# Designing an antibody Fv against an ArsR-type helix-turn-helix protein

The target, an HTH arsR-type domain-containing protein from Methanomicrobia: MPDAEKRTNAILRILEDQHPHSVSEIASRVNISEEKVELFLRFLAKYGFVTYDEDKKTATIRADSFSLKETSL

The starting antibody Fv: VH: QVQLVQSGAEVKKPGSSVKVSCKASGYISDDDLTHWVRQAPGQGLEWMGWIFEEFALRQYNEKFKGRVTITADKSTSTAYMELSSLRSEDTAVYYCARGNGYFEYWGQGTTVTVSS VL: DIQMTQSPSSLSASVGDRVTITCKASQNINNRLAWYQQKPGKAPKSLISSASTLQSGVPSRFSGSGSGTDFTLTISSLQPEDFATYFCQQHLRPPMTFGQGTKVEIK

The predicted pose of the binder on its target:
């Protein structure tokens, strides 16, 4: 659905500045549950697209993983 | 328990397309991640791509990127794989699969035969 | 892409034998390796994930070892129902790739 793609693009756009972003911040900005945001970020971390800090609940996109934007969407 | 039921066997001509369905039953989940894997007769397994359904995030094996489209319909808990411009070497069993980083659940497979 | 190479491509063994199948990755995949068993006409069945984690319902005679690039599936005492083809698969990152398979035939 277009809504799912819009949410994914919005999350990726937040991460593009390569600064740490928390689960709670992203969930608020994209208007989805923290559970769904954490699920997505853990998926991205599992496959090396982000670094996820379990203690701070923050994710930082890895510079070498920006190709995800060009190929997945 | 997750159960994956795929659509029936198909016989296709070169140059045509095939669309295989994979219906998940026994659960409703926001964390759907569906893979497609094929196996030519007497050959090994080949990953075609995935969809992370909740986020519509797709990734394809480059060998198929120009020819494969993976989609999902949340309302029916069904994922689809469409392969276009079929060739005889596309004759294979096509599996959908789901799992936690590896393929824990597999559909029964869909045989696609491409012959002139 | 990460290439997976299995050896041997086939083997014959007797019931009770210790069987070892190896799998080599072209790059370091840490412990992100799975093993599958496939019988003719059936979908693959997961045996082992993360190199050594035995899946639920899999007999304890199956074990996996290794890390980095070199991995081993061992069947400690081969049984008649173990006649199958075995595949390794890296699950570190896409594209997910499989070894070419090892066919185990029971004498």
């Amino acid at each position: 659905m277009p809504d799912a793609e819009k949410r994914t693009n919005a999350i990726l756009r937040i991460l593009e500045d390569q600064h740490p972003h928390s689960v709670s911040e992203i969930a608020s900005r994209v208007n989805i549950s923290e559970e769904k945001v954490e699920l997505f970020l853990r998926f991205l971390a599992k496959y090396g697209f982000v670094t996820y800090d379990e203690d701070k609940k923050t994710a930082t996109i890895r510079a070498d993983s920006f190709s995800l934007k060009e190929t997945s969407l | 328990q997750v159960q994956l039921v795929q659509s029936g066997a198909e016989v296709k001509k070169p140059g045509s397309s095939v669309k295989v369905s994979c219906k998940a039953s026994g659960y409703i989940s926001d964390d759907d991640l569906t893979h497609w894997v094929r196996q030519a007769p007497g050959q090994g397994l080949e990953w075609m791509g995935w969809i992370f359904e909740e986020f519509a995030l797709r990734q394809y094996n480059e060998k198929f990127k120009g020819r494969v489209t993976i989609t999902a319909d949340k309302s029916t808990s069904t994922a689809y794989m469409e392969l276009s411009s079929l060739r005889s070497e596309d004759t294979a069993v096509y599996y959908c699969a789901r799992g936690n980083g590896y393929f824990e659940y597999w559909g029964q497979g869909t045989t696609v035969t491409v012959s002139s | 892409d990460i290439q997976m190479t299995q050896s041997p491509s086939s083997l014959s063994a007797s019931v009770g034998d210790r069987v070892t199948i190896t799998c080599k990755a072209s790059q370091n995949i840490n412990n992100r390796l799975a093993w599958y068993q496939q019988k003719p006409g059936k979908a693959p069945k997961s045996l082992i994930s993360s190199a050594s984690t035995l899946q639920s319902g899999v007999p304890s005679r199956f074990s996996g070892s290794g890390s980095g690039t070199d991995f081993t599936l061992t069947i400690s005492s081969l049984q008649p129902e173990d006649f199958a083809t075995y595949f390794c698969q890296q699950h570190l990152r896409p594209p997910m790739t499989f070894g070419q398979g090892t066919k185990v035939e029971i004498k």

The site was largely helical, with target Leu39, Phe40, Phe43 and Tyr47 forming a hydrophobic surface flanked by Glu5, Thr8 and Lys36. The starting Fv met it mainly through CDR-H2, with help from CDR-H1 and CDR-L3. Antibody residues are marked VH or VL and numbered sequentially along each chain; unmarked residues belong to the target.

All structures and outcomes here come from computation, not from binding measurements. Each candidate was built on and compared with the incumbent, the best design up to that point.

## 1. VL Leu92Val

VL Leu92Val, in CDR-L3, was predicted to be about neutral, and the starting design stayed on. Both side chains only grazed Lys46 and Tyr47, so shortening this one probably had little to disturb. A new hydrogen bond from VL Arg32 to the Lys46 backbone brought no evident advantage.

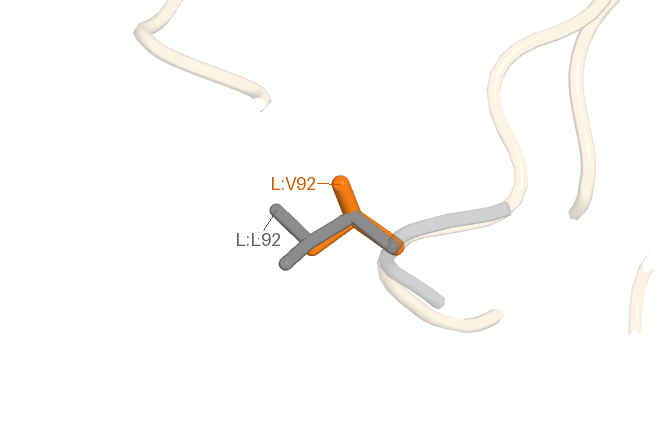
VL Leu92Val, with no target residue near enough to draw; in the close-ups, old side chains are gray, new ones orange and target residues blue. In every panel, a dashed line is a polar contact in that particular model; the discussion ignores those that don't recur across predictions.

## 2. VH Phe55Ile / VL Leu92Ile

The pair VH Phe55Ile/VL Leu92Ile gave a large predicted loss, and the complex could not be modelled reliably. In CDR-H2, VH Phe55 had rested against Lys36 and Phe40 and made a backbone hydrogen bond to Thr8. Losing its ring was the likelier cause, given the marginal contacts of VL Leu92, but the two substitutions were not separated.

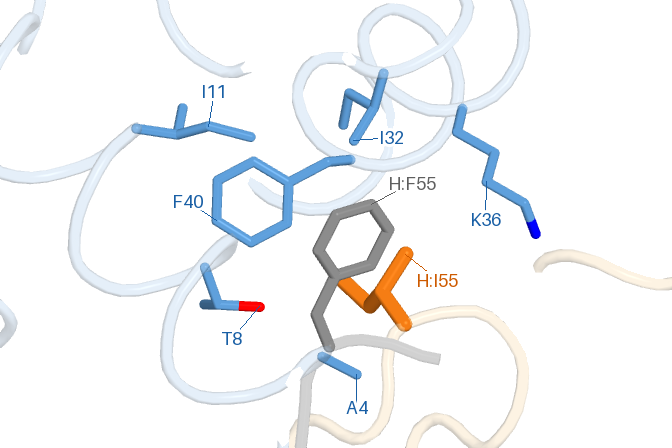
VH Phe55Ile with target residues including Thr8, Lys36 and Phe40.

## 3. VH Arg58Leu

VH Arg58Leu was computed to be unfavorable, with the binding geometry left uncertain. The CDR-H2 arginine had formed a salt bridge with Glu5. Leucine cannot pair with a carboxylate, and presumably nothing here made up for that.

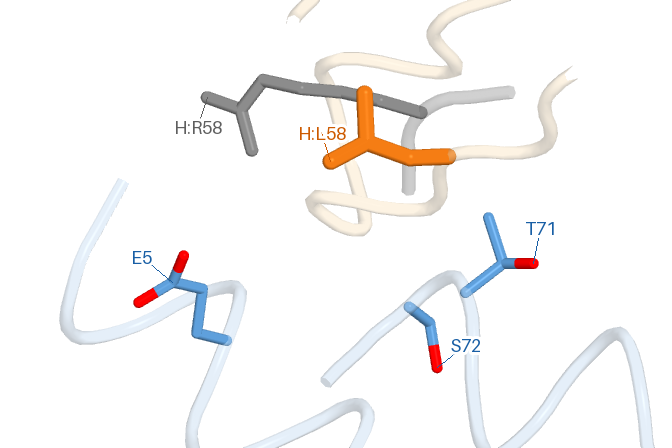
VH Arg58Leu with target Glu5, Thr71 and Ser72.

## 4. VH Phe55Lys

A large predicted loss followed VH Phe55Lys, and no dependable arrangement of the complex emerged. Lysine offers no flat ring to lay against Phe40, and its positive charge may have been unwelcome near Lys36.

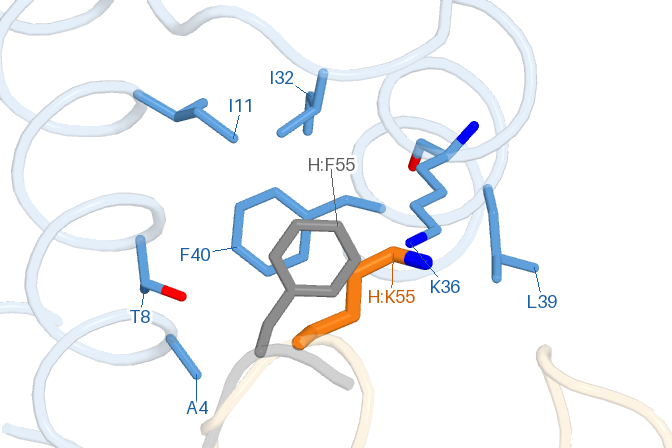
VH Phe55Lys laid onto the earlier design's pose, with target residues including Thr8, Lys36 and Phe40.

## 5. VH Phe55Asp

VH Phe55Asp was also a predicted loss, though smaller than with lysine, and its placement on the target was uncertain. A negative charge might suit Lys36 better, but aspartate is too short and polar to cover Phe40. That both charges lost suggested the missing ring was the shared problem.

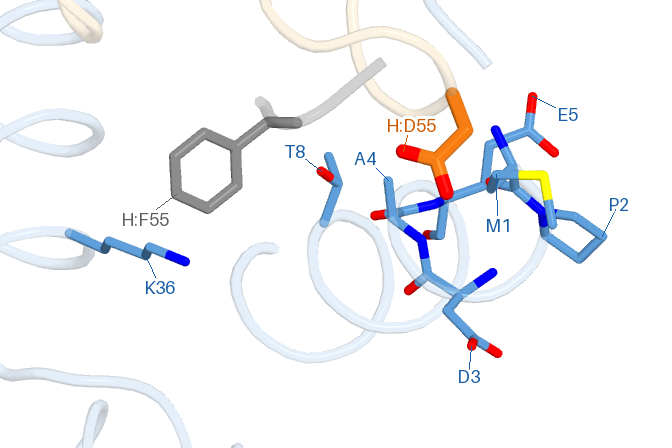
VH Phe55Asp laid onto the earlier design's pose, with target residues including Glu5, Thr8 and Lys36.

## 6. VH Leu57Gln

VH Leu57Gln was computed to be strongly unfavorable and yielded no trustworthy docking. The CDR-H2 leucine had lain against Phe40 and Phe43. Glutamine is similar in size, so the likely cost was burying a polar amide against hydrophobic rings.

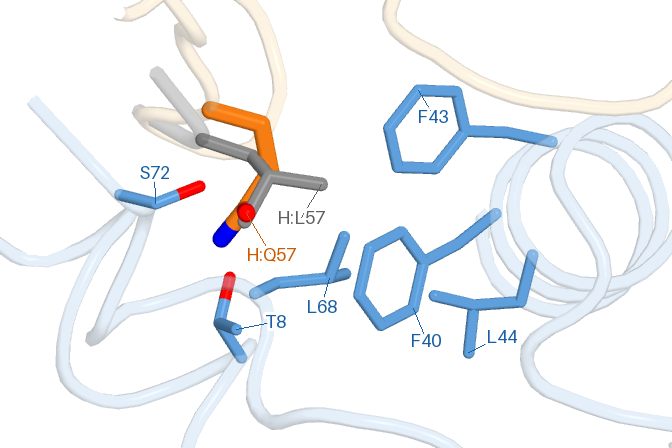
VH Leu57Gln with target residues including Phe40, Phe43 and Leu44.

## 7. VH Leu33Phe

In CDR-H1, VH Leu33Phe produced a predicted loss and left the binding mode in doubt. The leucine had touched Phe43, as did VH Trp50, VH Phe52 and VH Leu57. A larger, rigid ring may not have fitted among them.

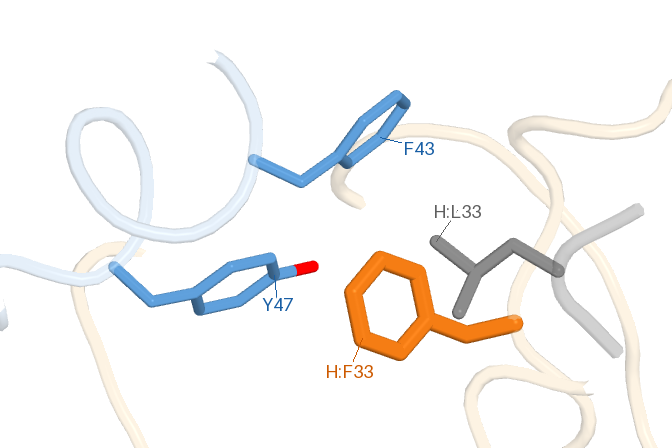
VH Leu33Phe with target Phe43 and Tyr47.

## 8. VH Ala56Tyr/Arg58Ile

VH Ala56Tyr/Arg58Ile was a predicted gain and became the incumbent. In CDR-H2, the alanine had only brushed Ala4, Glu5 and Ser72, whereas the tyrosine settled against Met1, Ala4 and Glu5. The isoleucine gave up the Glu5 salt bridge and merely skimmed Thr71 and Ser72. Added contact with the target's N-terminus plausibly outweighed the lost bridge, although neither substitution was tested alone.

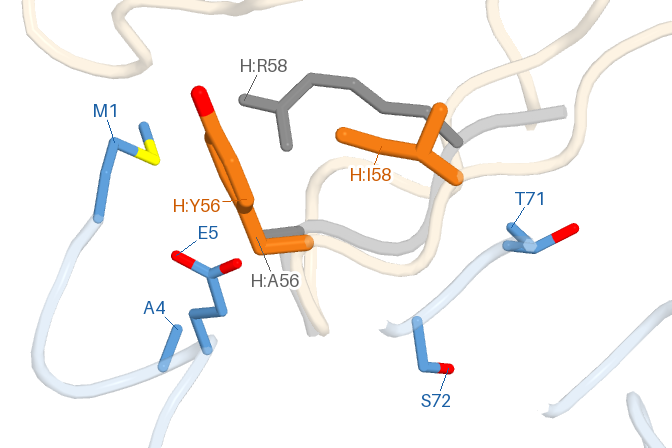
VH Ala56Tyr/Arg58Ile with target Met1, Ala4, Glu5, Thr71 and Ser72.

## 9. VH Trp50Val

VH Trp50Val brought a large predicted loss against the new incumbent, with no reliable model of the complex. The broad indole in CDR-H2 had spanned Phe43 and Tyr47. Valine is hydrophobic too, but probably far too small to bridge them.

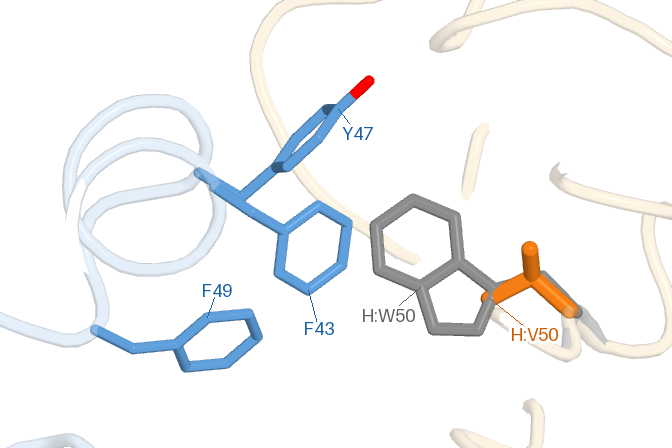
VH Trp50Val laid onto the earlier design's pose, with target Phe43, Tyr47 and Phe49.

## 10. VH Glu54Asp/Phe55Leu

Together, VH Glu54Asp/Phe55Leu were computed to be highly unfavorable. The shorter acid lost the glutamate's salt bridge to Lys36 and only grazed Ala4. The leucine kept the Thr8 backbone hydrogen bond and the Phe40 contact, but lost Lys36 and Leu39.

The Fv also shifted, separating VH Trp50 from Tyr47, VH Tyr56 from Met1 and VH Leu57 from Phe40. Either substitution could have started this wider loosening.

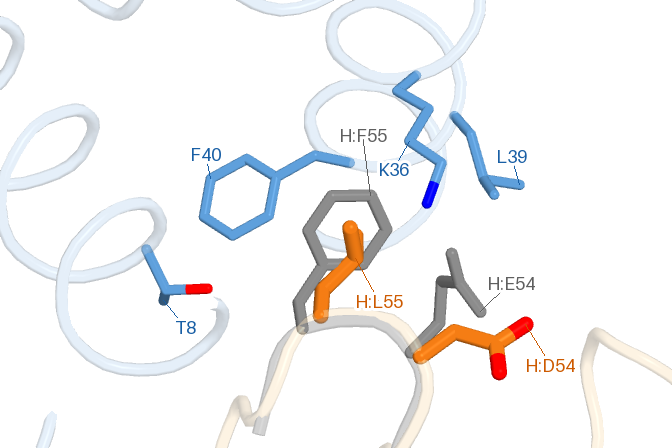
VH Glu54Asp/Phe55Leu with target Thr8, Lys36, Leu39 and Phe40.

## 11. VH Ile58Thr/Gln59Leu

VH Ile58Thr/Gln59Leu left the prediction essentially unchanged and was not kept. The threonine stayed as peripheral as the isoleucine. The CDR-H2 glutamine had contacted Phe49 and Thr71 and hydrogen-bonded to Ser67, while the leucine only brushed Phe49. VH Tyr56 also lost Met1. The contacts do not explain why these losses cost so little.

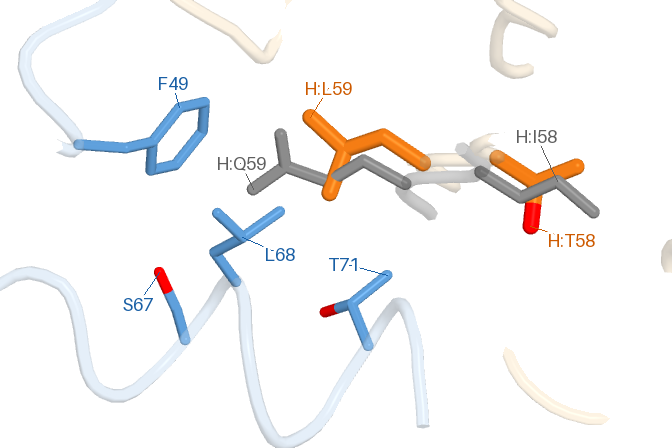
VH Ile58Thr/Gln59Leu with target Phe49, Ser67, Leu68 and Thr71.

## 12. VH Gly101Ile

For VH Gly101Ile, in CDR-H3, the predicted loss was large. The glycine's backbone had hydrogen-bonded to Tyr47. Isoleucine lost that bond and made only glancing contact with Lys46 and Tyr47, while VH Gln59 lost Thr71. Glycine permits close approaches and unusual backbone angles, which a branched side chain may have prevented.

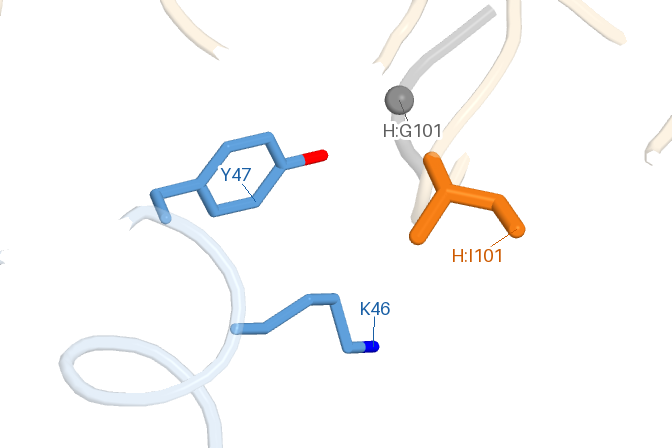
VH Gly101Ile with target Lys46 and Tyr47.

## 13. VH Asp30Ile/Tyr56Val

VH Asp30Ile/Tyr56Val was computed to be unfavorable. VH position 30, in CDR-H1, hardly reached Leu39 before or after. The valine kept the tyrosine's contact with Glu5 but lost Met1 and Ala4. Elsewhere, VH Phe55 gained side-on contact with Thr8, and VH Gln59 lost Thr71. Reduced coverage of the N-terminus was the likelier cause, though this pair could not establish it.

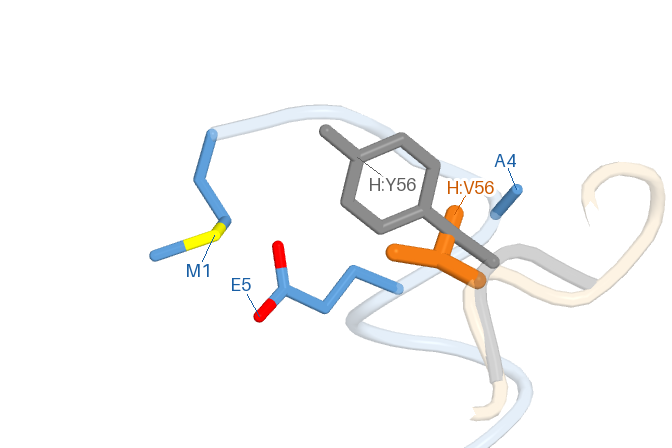
VH Tyr56Val with target Met1, Ala4 and Glu5.

## 14. VH Tyr56Lys

VH Tyr56Lys led to a large predicted loss. Like valine, lysine retained only Glu5, and it formed no salt bridge there despite the opposite charges. A new contact between VH Asn100 and Lys46 did not compensate. This single substitution showed that the tyrosine mattered to the prediction, probably through the surface its ring covered.

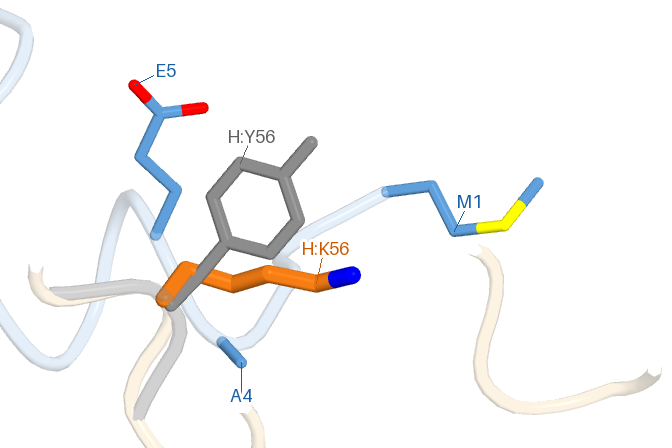
VH Tyr56Lys with target Met1, Ala4 and Glu5.

## 15. VH Phe52Trp

VH Phe52Trp was computed to be favorable and was carried forward. In the incumbent, this CDR-H2 phenylalanine had engaged only Phe43. The larger indole reached Leu39, Phe40 and Phe43, restoring contacts seen in the starting design. Covering more of this hydrophobic helix face apparently outweighed the loss of contact between VH Gln59 and Thr71.

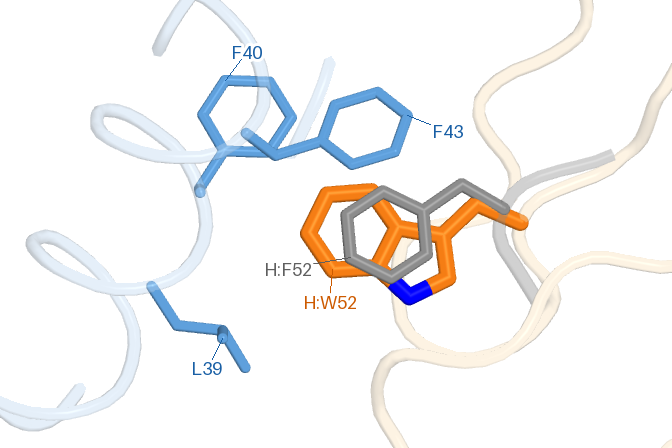
VH Phe52Trp with target Leu39, Phe40 and Phe43.

## 16. VH Trp50Ile

With VH Trp50Ile came a large predicted loss, and the Fv could not be placed with confidence. The tryptophan had still linked Phe43 and Tyr47. Isoleucine fared as valine had, suggesting that a small aliphatic group could not replace the indole's area.

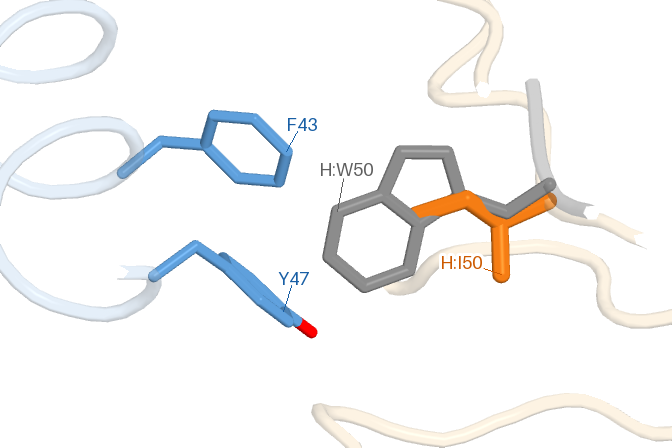
VH Trp50Ile with target Phe43 and Tyr47.

## 17. VH Leu57Phe

VH Leu57Phe delivered a predicted gain and replaced the incumbent. The leucine had by then been touching Phe43 and Thr71. Phenylalanine left Thr71 and nestled among Thr8, Leu12, Phe40, Phe43, Leu44, Phe49 and Leu68. It appeared to fill a largely hydrophobic pocket that leucine had only partly occupied, which also fitted the earlier loss with glutamine.

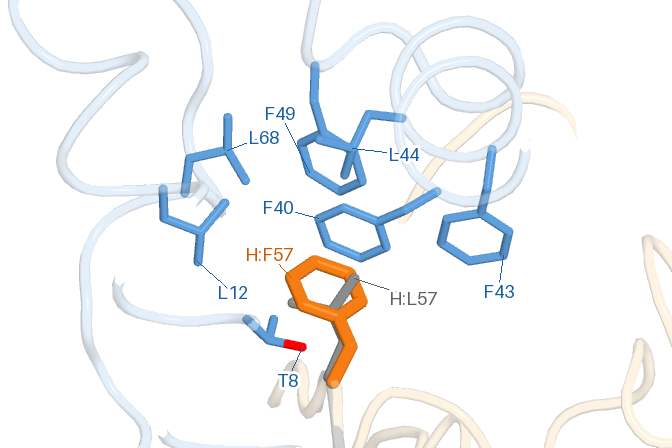
VH Leu57Phe with target Thr8, Leu12, Phe40, Phe43, Leu44, Phe49 and Leu68.

## The final design

The best design overall was candidate 17: VH: QVQLVQSGAEVKKPGSSVKVSCKASGYISDDDLTHWVRQAPGQGLEWMGWIWEEFYFIQYNEKFKGRVTITADKSTSTAYMELSSLRSEDTAVYYCARGNGYFEYWGQGTTVTVSS VL: DIQMTQSPSSLSASVGDRVTITCKASQNINNRLAWYQQKPGKAPKSLISSASTLQSGVPSRFSGSGSGTDFTLTISSLQPEDFATYFCQQHLRPPMTFGQGTKVEIK

It carried VH Phe52Trp/Ala56Tyr/Leu57Phe/Arg58Ile, all in CDR-H2. It represented a large predicted gain over the start, and its interface was modelled with confidence.

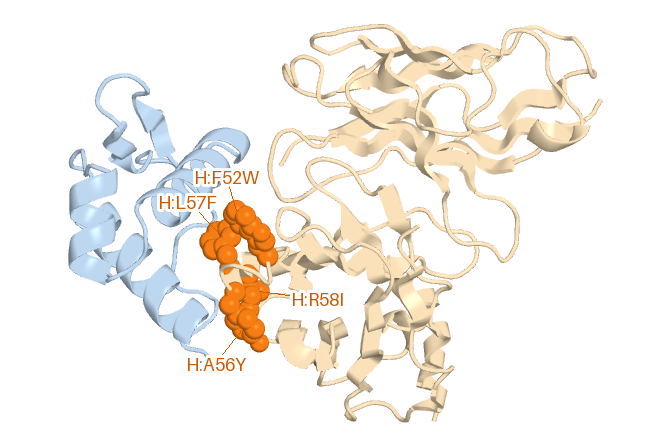
The final complex, with the target pale blue, the binder pale orange and side chains that differ from the start shown as orange spheres.

## What this target wants from a binder

The predictions favor a cluster of CDR-H2 aromatics over the surface around Phe40 and Phe43. VH Phe57 fills the pocket, VH Trp52 covers Leu39, Phe40 and Phe43, and VH Trp50 spans Phe43, Tyr47 and Phe49. VH Phe55 lies against Lys36, Leu39 and Phe40, while VH Tyr56 covers Pro2, Ala4 and Glu5.

Around this core, they favor keeping leucine at VH 33 and glycine at VH 101. The Tyr47 side is also held by hydrogen bonds from VH Asn100 and by contacts from VL Pro94 and VL Met96, none of which was varied. The salt bridge from VH Glu54 to Lys36 seems worth preserving, though it was never tested alone. VL 92 and, with VH Tyr56 present, VH 58 and VH 59 appear more tolerant.

The predictions argue against small aliphatic residues at VH 50, a polar one at VH 57, and non-aromatic replacements at VH 55 or VH 56. Bulk is favored only where there seems to be room for it, and enlarging VH 33 or VH 101 was computed to be unfavorable.